User: The target is a DUF3347 domain-containing protein from an unclassified Zunongwangia, possibly just one domain of it, and the binder is a 91-residue minibinder.

Target: MKRVMRNAVFFAAIAASVSLSSCRDSKENEEEGMPMQNEHHQETETSMKEMQDSVAAPQFNEKATGRIYEAYIGIKEALVASNAMDAQKSAQKLVNEIKKDTDRAELVNAANKILATEDINVQREAFSDLASAMQPVLQGAITSGEIYRQYCPMAFEGKGAYWYSNSKQIRNPYFGEKMLNCGRTEETLN

Starting binder: QGEEEEEEEMEEMLEQFFKFVMEEFEEVEKKNNKKNGNKNEDEVEEKEEKIIKKAYKIVQKIFKKDGGDAQLDEIFERFMRKLIRRLRRRQ

Here is the predicted structure of the unmutated complex.
């Protein structure tokens, strides 16, 4: 391989050298990754229960805003779990709440895109638009509790993307388990 | 102060991202082992190159947005040395 020198080509040459080692034939490399997956199956249920117990539900000046937010969170949680069918179910709930609201066309359009497919990557792209459309819904609408605007710079190949959550814990909807804790809180709405 | 905190948060997110890249790399190794030795050192190398090139592009884009281009190659080289040390320890 030529060392004509883009850093990516240089780094690939190093990776290829390591790939020639007996590591390729070792099941033990996979075992370090795979047993944690089995543990995560069991521990993940426990962790979600604990997190749910610590989260206070926000209250809104209008009940309709609360139902919109609940459907939005359903979509977010489905994408955190990498569950495209559950994302569709929650998107249907959101569309039903807002289908006659002409002032929220961007919210409707994004929710319909999520509903229309089982391709989680297309759903996550539309979810970024949905999250942006939630800003005017939430602005000035909260009467109790807090909602956090959260951000991951790695999303969409480094473009970055936002979401809202009423938990301070970072649970990334754009990567799910692959980078569950990628993100930070950038704004608090209250 | 605010700059120092942002650098620490970015470094933590980069560590998560590089762990993600390492897992993608190992998945390529895992699939190659299951192919019953049909070939394909060239095919494996090509897939591995694509993963690393994509990772480099993502990091480059993040640093361009923040205006911090000065040490991108060194940060990525440090990541690659970490990755190689981890693969060697599994031997």
């Amino acid at each position: 391989m030529k060392r004509v020198m883009r850093n990516a080509v240089f780094f690939a040459a190093i990776a290829a050298s390591v790939s020639l080692s007996s590591c390729r034939d070792s099941k033990e490399n996979e075992e370090e990754g795979m047993p944690m997956q089995n543990e995560h199956h069991q521990e993940t249920e426990t962790s979600m229960k604990e997190m749910q117990d610590s989260v206070a539900a926000p209250q809104f000046n209008e009940k309709a805003t609360g139902r919109i937010y609940e459907a939005y969170i359903g979509i977010k949680e489905a994408l955190v779990a990498s569950n495209a069918m559950d994302a569709q179910k929650s998107a249907q709930k959101l569309v039903n709440e807002i289908k006659k609201d002409t002032d929220r066309a961007e919210l409707v359009n994004a929710a319909n895109k999520i509903l229309a497919t089982e391709d989680i990557n297309v759903q996550r792209e539309a979810f970024s638009d949905l999250a942006s459309a939630m800003q005017p819904v939430l602005q000035g609408a909260i009467t109790s509790g807090e909602i956090y605007r959260q951000y991951c710079p790695m999303a969409f190949e480094g473009k970055g993307a936002y979401w809202y959550s009423n938990s301070k814990q970072i649970r990334n909807p754009y990567f799910g388990e692959k980078m569950l804790n990628c993100g930070r809180t950038e704004e608090t709405l209250n | 102060q605010g700059e120092e905190e942002e650098e620490e948060e970015m470094e933590e997110m980069l560590e998560q991202f590089f762990k993600f890249v390492m897992e993608e790399f190992e998945e390529v190794e895992k699939k190659n082992n299951k192919k019953n030795g049909n070939k394909n050192e060239d095919e494996v190398e090509e897939k591995e190159e694509k993963i690393i090139k994509k990772a480099y592009k993502i990091v480059q884009k993040i640093f361009k947005k923040d205006g911090g281009d000065a040490q991108l190659d060194e940060i990525f080289e440090r990541f690659m040395r970490k990755l190689i040390r981890r693969l060697r320890r599994r031997q």

Where do they meet?

Reply: Mainly at two target loop segments, around P153 to K159 and K178 to G183, beside the strand residue R184. The site offers nonpolar side chains, exposed backbone and several charges. The binder's first two helices face it, while the second and third also touch the target's N-terminal stretch. All structures and binding effects here are computed estimates that experiments would have to confirm.

User: The first trial is M13V, in the binder's first helix. What happens?

Reply: It is predicted to bind worse. Binder M13 lies against target P153, C182, G183 and R184, whereas the valine variant has no reliable pose. A short, branched side chain probably cannot fill the space that flexible methionine does.

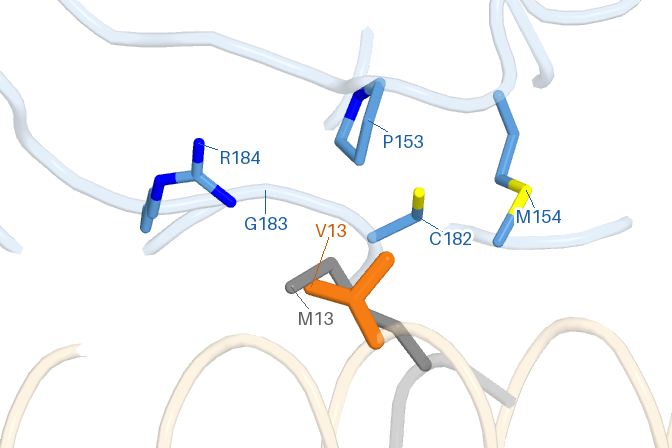
M13V near target P153, M154, C182, G183 and R184, with the old side chain gray, the new one orange and target residues blue. The close-ups each come from a single predicted structure, whose polar contacts are dashed; the description keeps to bonds found in a majority of the models.

User: What about K30L in the first helix, with E48I/Y56N in the second?

Reply: That combination is a poorer predicted binder, with no dependable placement. In the parent sequence, K30 has no lasting contact, E48 grazes target A15 and Y56 rests on target N7. Losing the aromatic ring may matter, but the three effects cannot be separated.

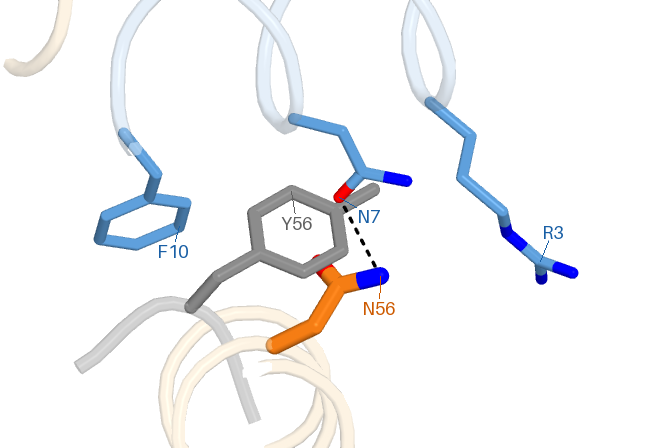
Y56N with target R3, N7 and F10.

User: And R90N, in the binder's C-terminal loop?

Reply: Predicted binding is about the same. Neither side chain holds a steady contact, although the pose moves and binder I52 and I84 leave target F11 and I14. The starting design remains the parent sequence.

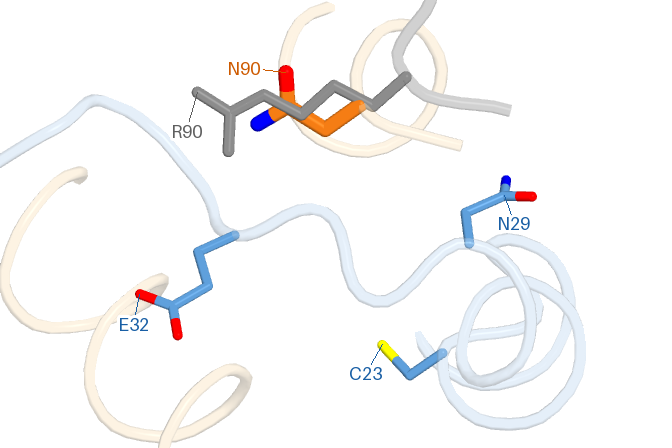
R90N with target C23, N29 and E32.

User: What does D66E do in the second helix?

Reply: It is expected to enhance affinity, and it joins the parent sequence. Aspartate has no stable partner, while glutamate forms a salt bridge with target R184 in a different pose. The extra methylene plausibly brings the same negative charge within easier reach.

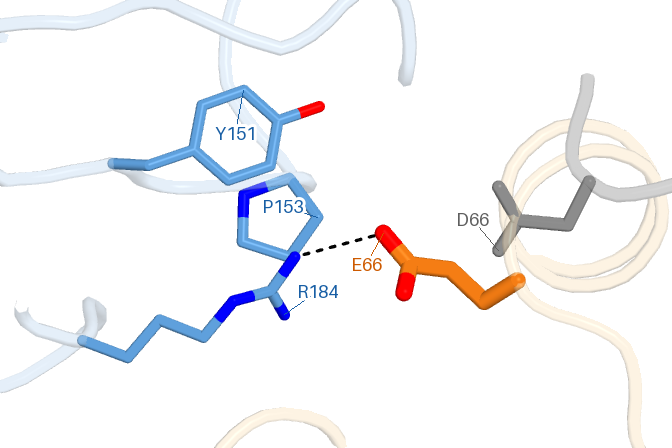
D66E with target Y151, P153 and R184.

User: How does M13I/K65A fare?

Reply: The pair is predicted to bind worse. Isoleucine keeps methionine's contacts with target P153, C182 and G183 and adds M154, and binder M80 meets target F11 as the pose shifts. But alanine gives up K65's hydrogen bonds to the backbone of target G158 and K159. Either that loss or the branching at position 13 could be responsible.

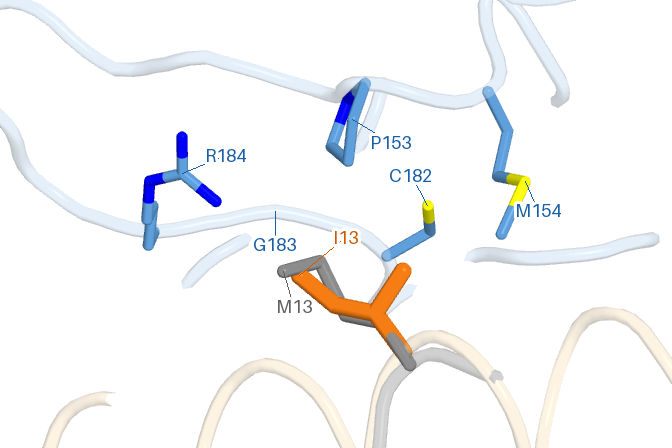
M13I with target P153, M154, C182, G183 and R184, the old binder laid onto the new pose.

User: And K61R, in the second helix?

Reply: Expected affinity hardly changes, so the parent sequence keeps lysine. Both residues hydrogen-bond to the backbone of target E157 and touch G158. Arginine also reaches K159, while binder M80 slips off target A8. Either long, positive donor seems able to serve this loop.

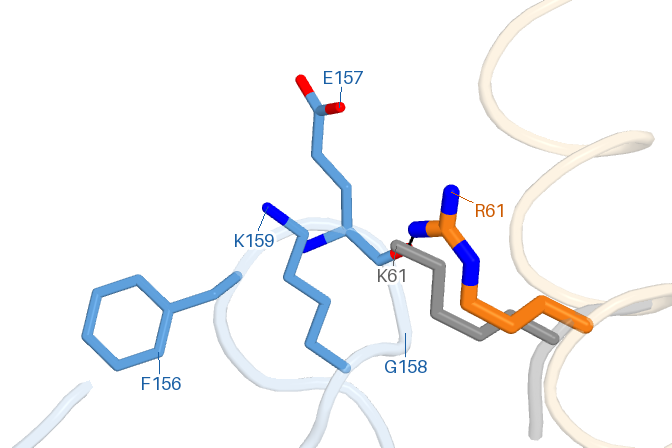
K61R with target F156, E157, G158 and K159, the old binder laid onto the new pose.

User: What comes of E9V/K50E/K54I?

Reply: This is a better predicted binder, and all three mutations carry forward. In a new pose, binder position 54 trades its salt bridge with target E157 for nonpolar contact with F11. V9 brushes target G183 as well as R184, and E50 grazes N7 where lysine had no steady partner. No mutation earns the credit alone, but that salt bridge appears dispensable.

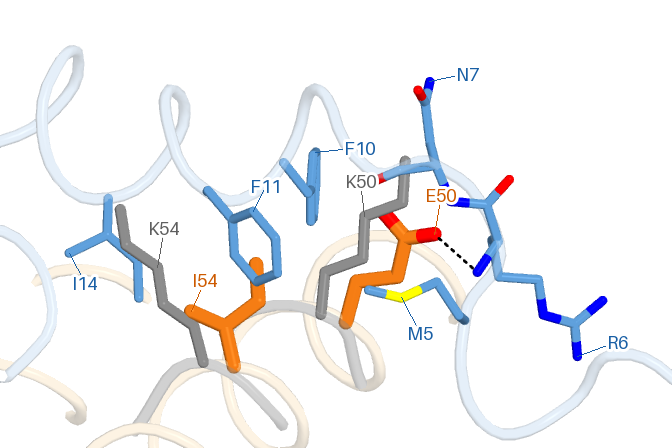
K54I and K50E with target M5, R6, N7, F10, F11 and I14, the old binder laid onto the new pose.

User: How about M13E/L14M/E23D, all in the first helix?

Reply: They are expected to reduce affinity sharply. Binder E13 gains a salt bridge with target R184 and still touches P153 and C182, but loses G183. Position 14 stays on target M154, and position 23 remains free. A likely cost is placing a charge against a largely nonpolar patch, though this trial does not isolate it.

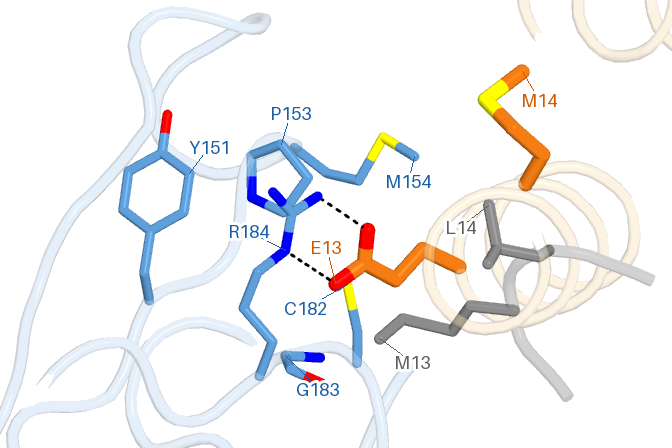
M13E and L14M with target Y151, P153, M154, C182, G183 and R184.

User: What about E23Q/K31F/K53G?

Reply: The variant is predicted to bind about as well as the parent sequence, which stays. None of the original residues has a steady target contact, and of the replacements only Q23 skims target K178. That fits positions lying outside the main interface.

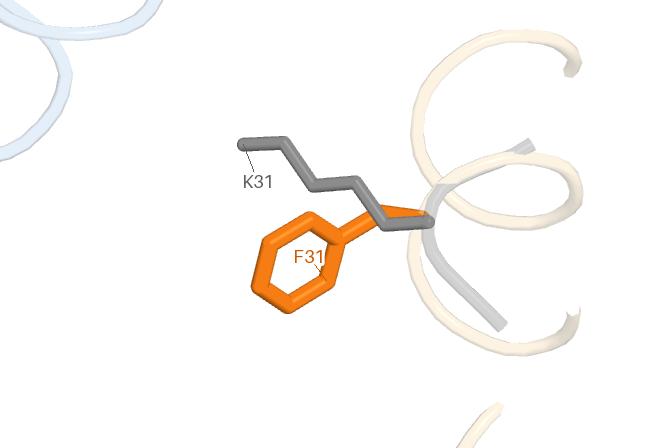
K31F with the old binder laid onto the new pose and no target residue near enough to draw.

User: And F17D/E50M/A55M?

Reply: It is a far poorer predicted binder and finds no convincing pose. In the parent sequence, F17 sits on target M154 and M179, while E50 only grazes N7 and A55 has no steady contact. F17D is the natural suspect, since methionines suit an aromatic ring much more than a small charged group, but the other mutations may contribute.

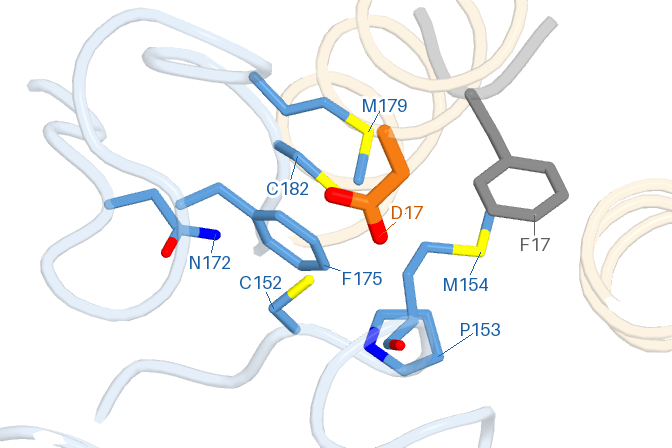
F17D near target P153, M154, F175, M179 and C182, the variant laid onto the parent sequence's pose.

User: What happens with M13E/I58T?

Reply: It is predicted to bind much worse. Binder E13 again pairs with target R184 but leaves C182 and G183, and Q16 loses target M179. Position 58 stays against target E157, which I54 now also touches, and V9 settles on R184. Both variants with E13 fare badly, suggesting that its salt bridge cannot replace methionine's fit.

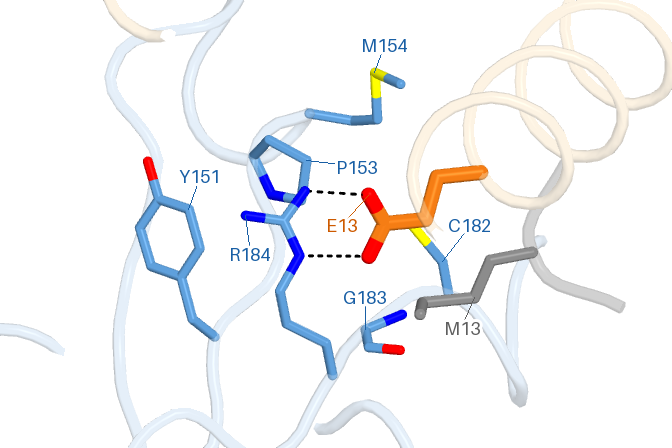
M13E with target Y151, P153, M154, C182, G183 and R184.

User: How does F20L/E66D compare?

Reply: A large reduction in affinity is expected. Leucine keeps phenylalanine's contacts with target F175, K178 and M179 but loses I14. Binder Q16 and I62 also lose their packing on target C182 and G158. D66 does bridge to R184 here, so glutamate's earlier advantage may concern geometry more than the mere presence of a bridge. Both shorter side chains could contribute.

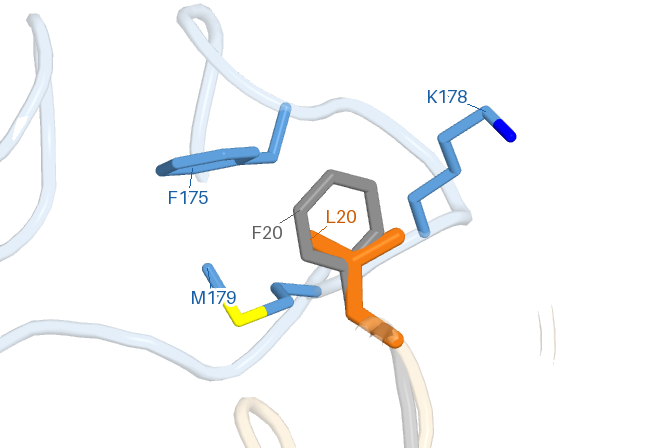
F20L with target F175, K178 and M179, the old binder laid onto the new pose.

User: And Q16W/I58H/Q91W?

Reply: This variant is predicted to bind far worse, and its placement is uncertain. Binder Q16 normally lies along target M179, N181 and C182, hydrogen-bonding to the backbone of the latter two. Bulky tryptophan probably cannot reproduce that amide's fit. I58H also changes a residue touching target E157, while Q91 has no steady partner to lose, so the cause may be shared.

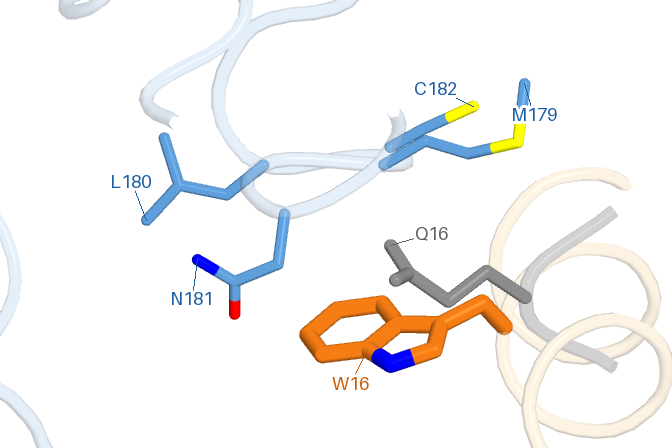
Q16W with target M179, L180, N181 and C182, the variant laid onto the parent sequence's pose.

User: What does M13Q/K65Q/E66S do?

Reply: It gives a much poorer predicted binder, without a trustworthy pose. Three binder contact points change together: M13 on the patch around target P153, K65 on the backbone of G158 and K159, and E66 on R184. Glutamine is more polar than methionine and shorter than lysine, and serine cannot form a salt bridge. Their separate costs are unknown.

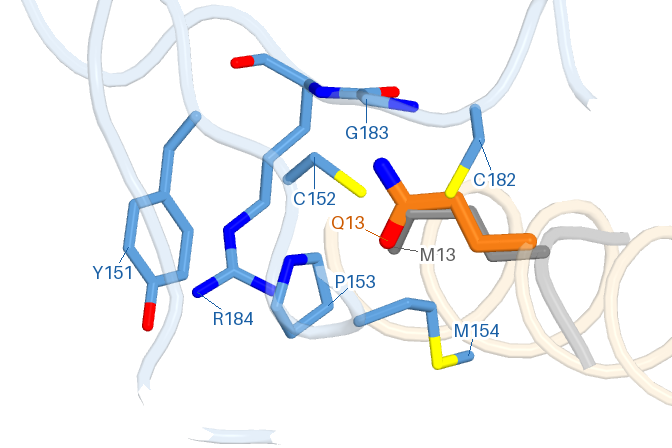
M13Q near target P153, M154, C182, G183 and R184, the variant laid onto the parent sequence's pose.

User: What about I58T/K61R, both in the second helix?

Reply: Predicted binding is essentially unchanged, and neither is adopted from this trial. T58 adds target M154 and G158 to its E157 contact, and binder I54 and K57 also engage E157, the latter through a salt bridge. R61 keeps the backbone hydrogen bond but brings its positive charge near target K159, which might offset those gains.

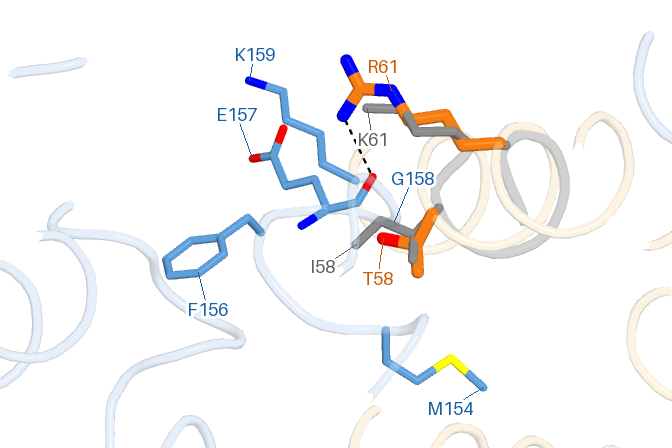
K61R and I58T with target M154, F156, E157, G158 and K159, the old binder laid onto the new pose.

User: And F20R/E24F/E66Y?

Reply: These are expected to reduce affinity greatly, and no reliable pose emerges. Arginine puts a positive charge where binder F20 meets target I14, F175, K178 and M179, a poor chemical match for nonpolar groups and a lysine. Tyrosine removes E66's charge pairing with target R184, while E24 had only brushed I14. Any of the three could contribute.

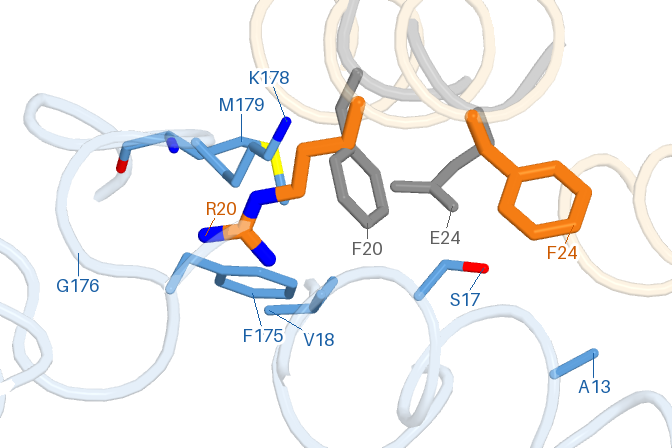
F20R and E24F near target S17, V18, F175, K178 and M179, the variant laid onto the parent sequence's pose.

User: How does L14M/I58T turn out?

Reply: It is predicted to bind better and becomes the parent sequence. Binder position 14 remains on target M154 and position 58 on E157. With a shift in pose, I54 gains target E157 and I62 loses G158. These contacts do not clearly explain the improvement, and neither mutation is tested alone. Since each also accompanies M13E in an earlier trial, the case against that glutamate grows stronger.

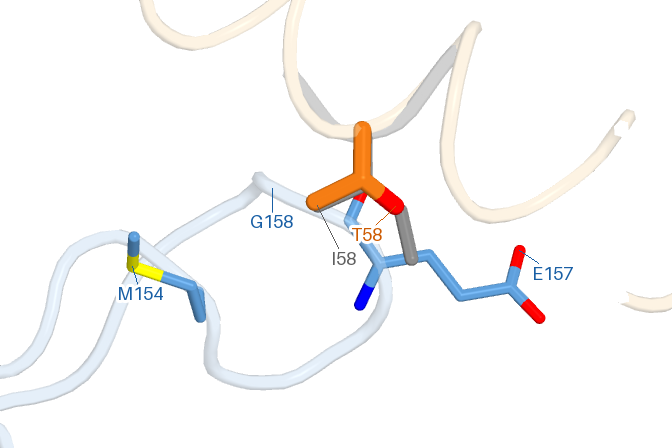
I58T with target M154, E157 and G158, the old binder laid onto the new pose.

User: Which design is best overall?

Reply: That one, carrying E9V/L14M/K50E/K54I/I58T/D66E. It is a far better predicted binder than the start, and its interface is modelled with confidence.

Final binder: QGEEEEEEVMEEMMEQFFKFVMEEFEEVEKKNNKKNGNKNEDEVEEKEEEIIKIAYKTVQKIFKKEGGDAQLDEIFERFMRKLIRRLRRRQ

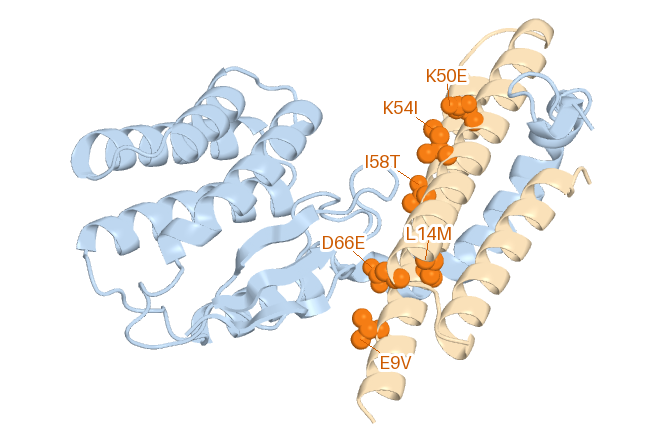
The final complex, with the target pale blue, the binder pale orange and side chains that differ from the start as orange spheres.

User: So what does this target want from a binder?

Reply: The predictions favor a nonpolar core on the first helix: flexible M13 against target P153, C182 and G183, aromatic F17 on M154 and M179, and aromatic F20 on F175, K178 and M179. Binder M14 and I62 add further cover for target M154.

Around that core, they favor hydrogen-bond donors that reach the target's backbone: Q16 for N181 and C182, lysine or arginine at 61 for E157, and K65 for G158 and K159. Glutamate is preferred to aspartate at 66, opposite target R184. In the final model, binder E24 also pairs with target K178, while I54 and T58 flank E157 without needing a positive charge.

They argue against branched or polar replacements for M13, charges at 17 or 20, a smaller residue at 20, bulk at 16 and removing the charge at 65 or 66, though most of that evidence comes from combined mutations. An added salt bridge does not by itself ensure better predicted binding, particularly when it comes at the expense of the nonpolar core.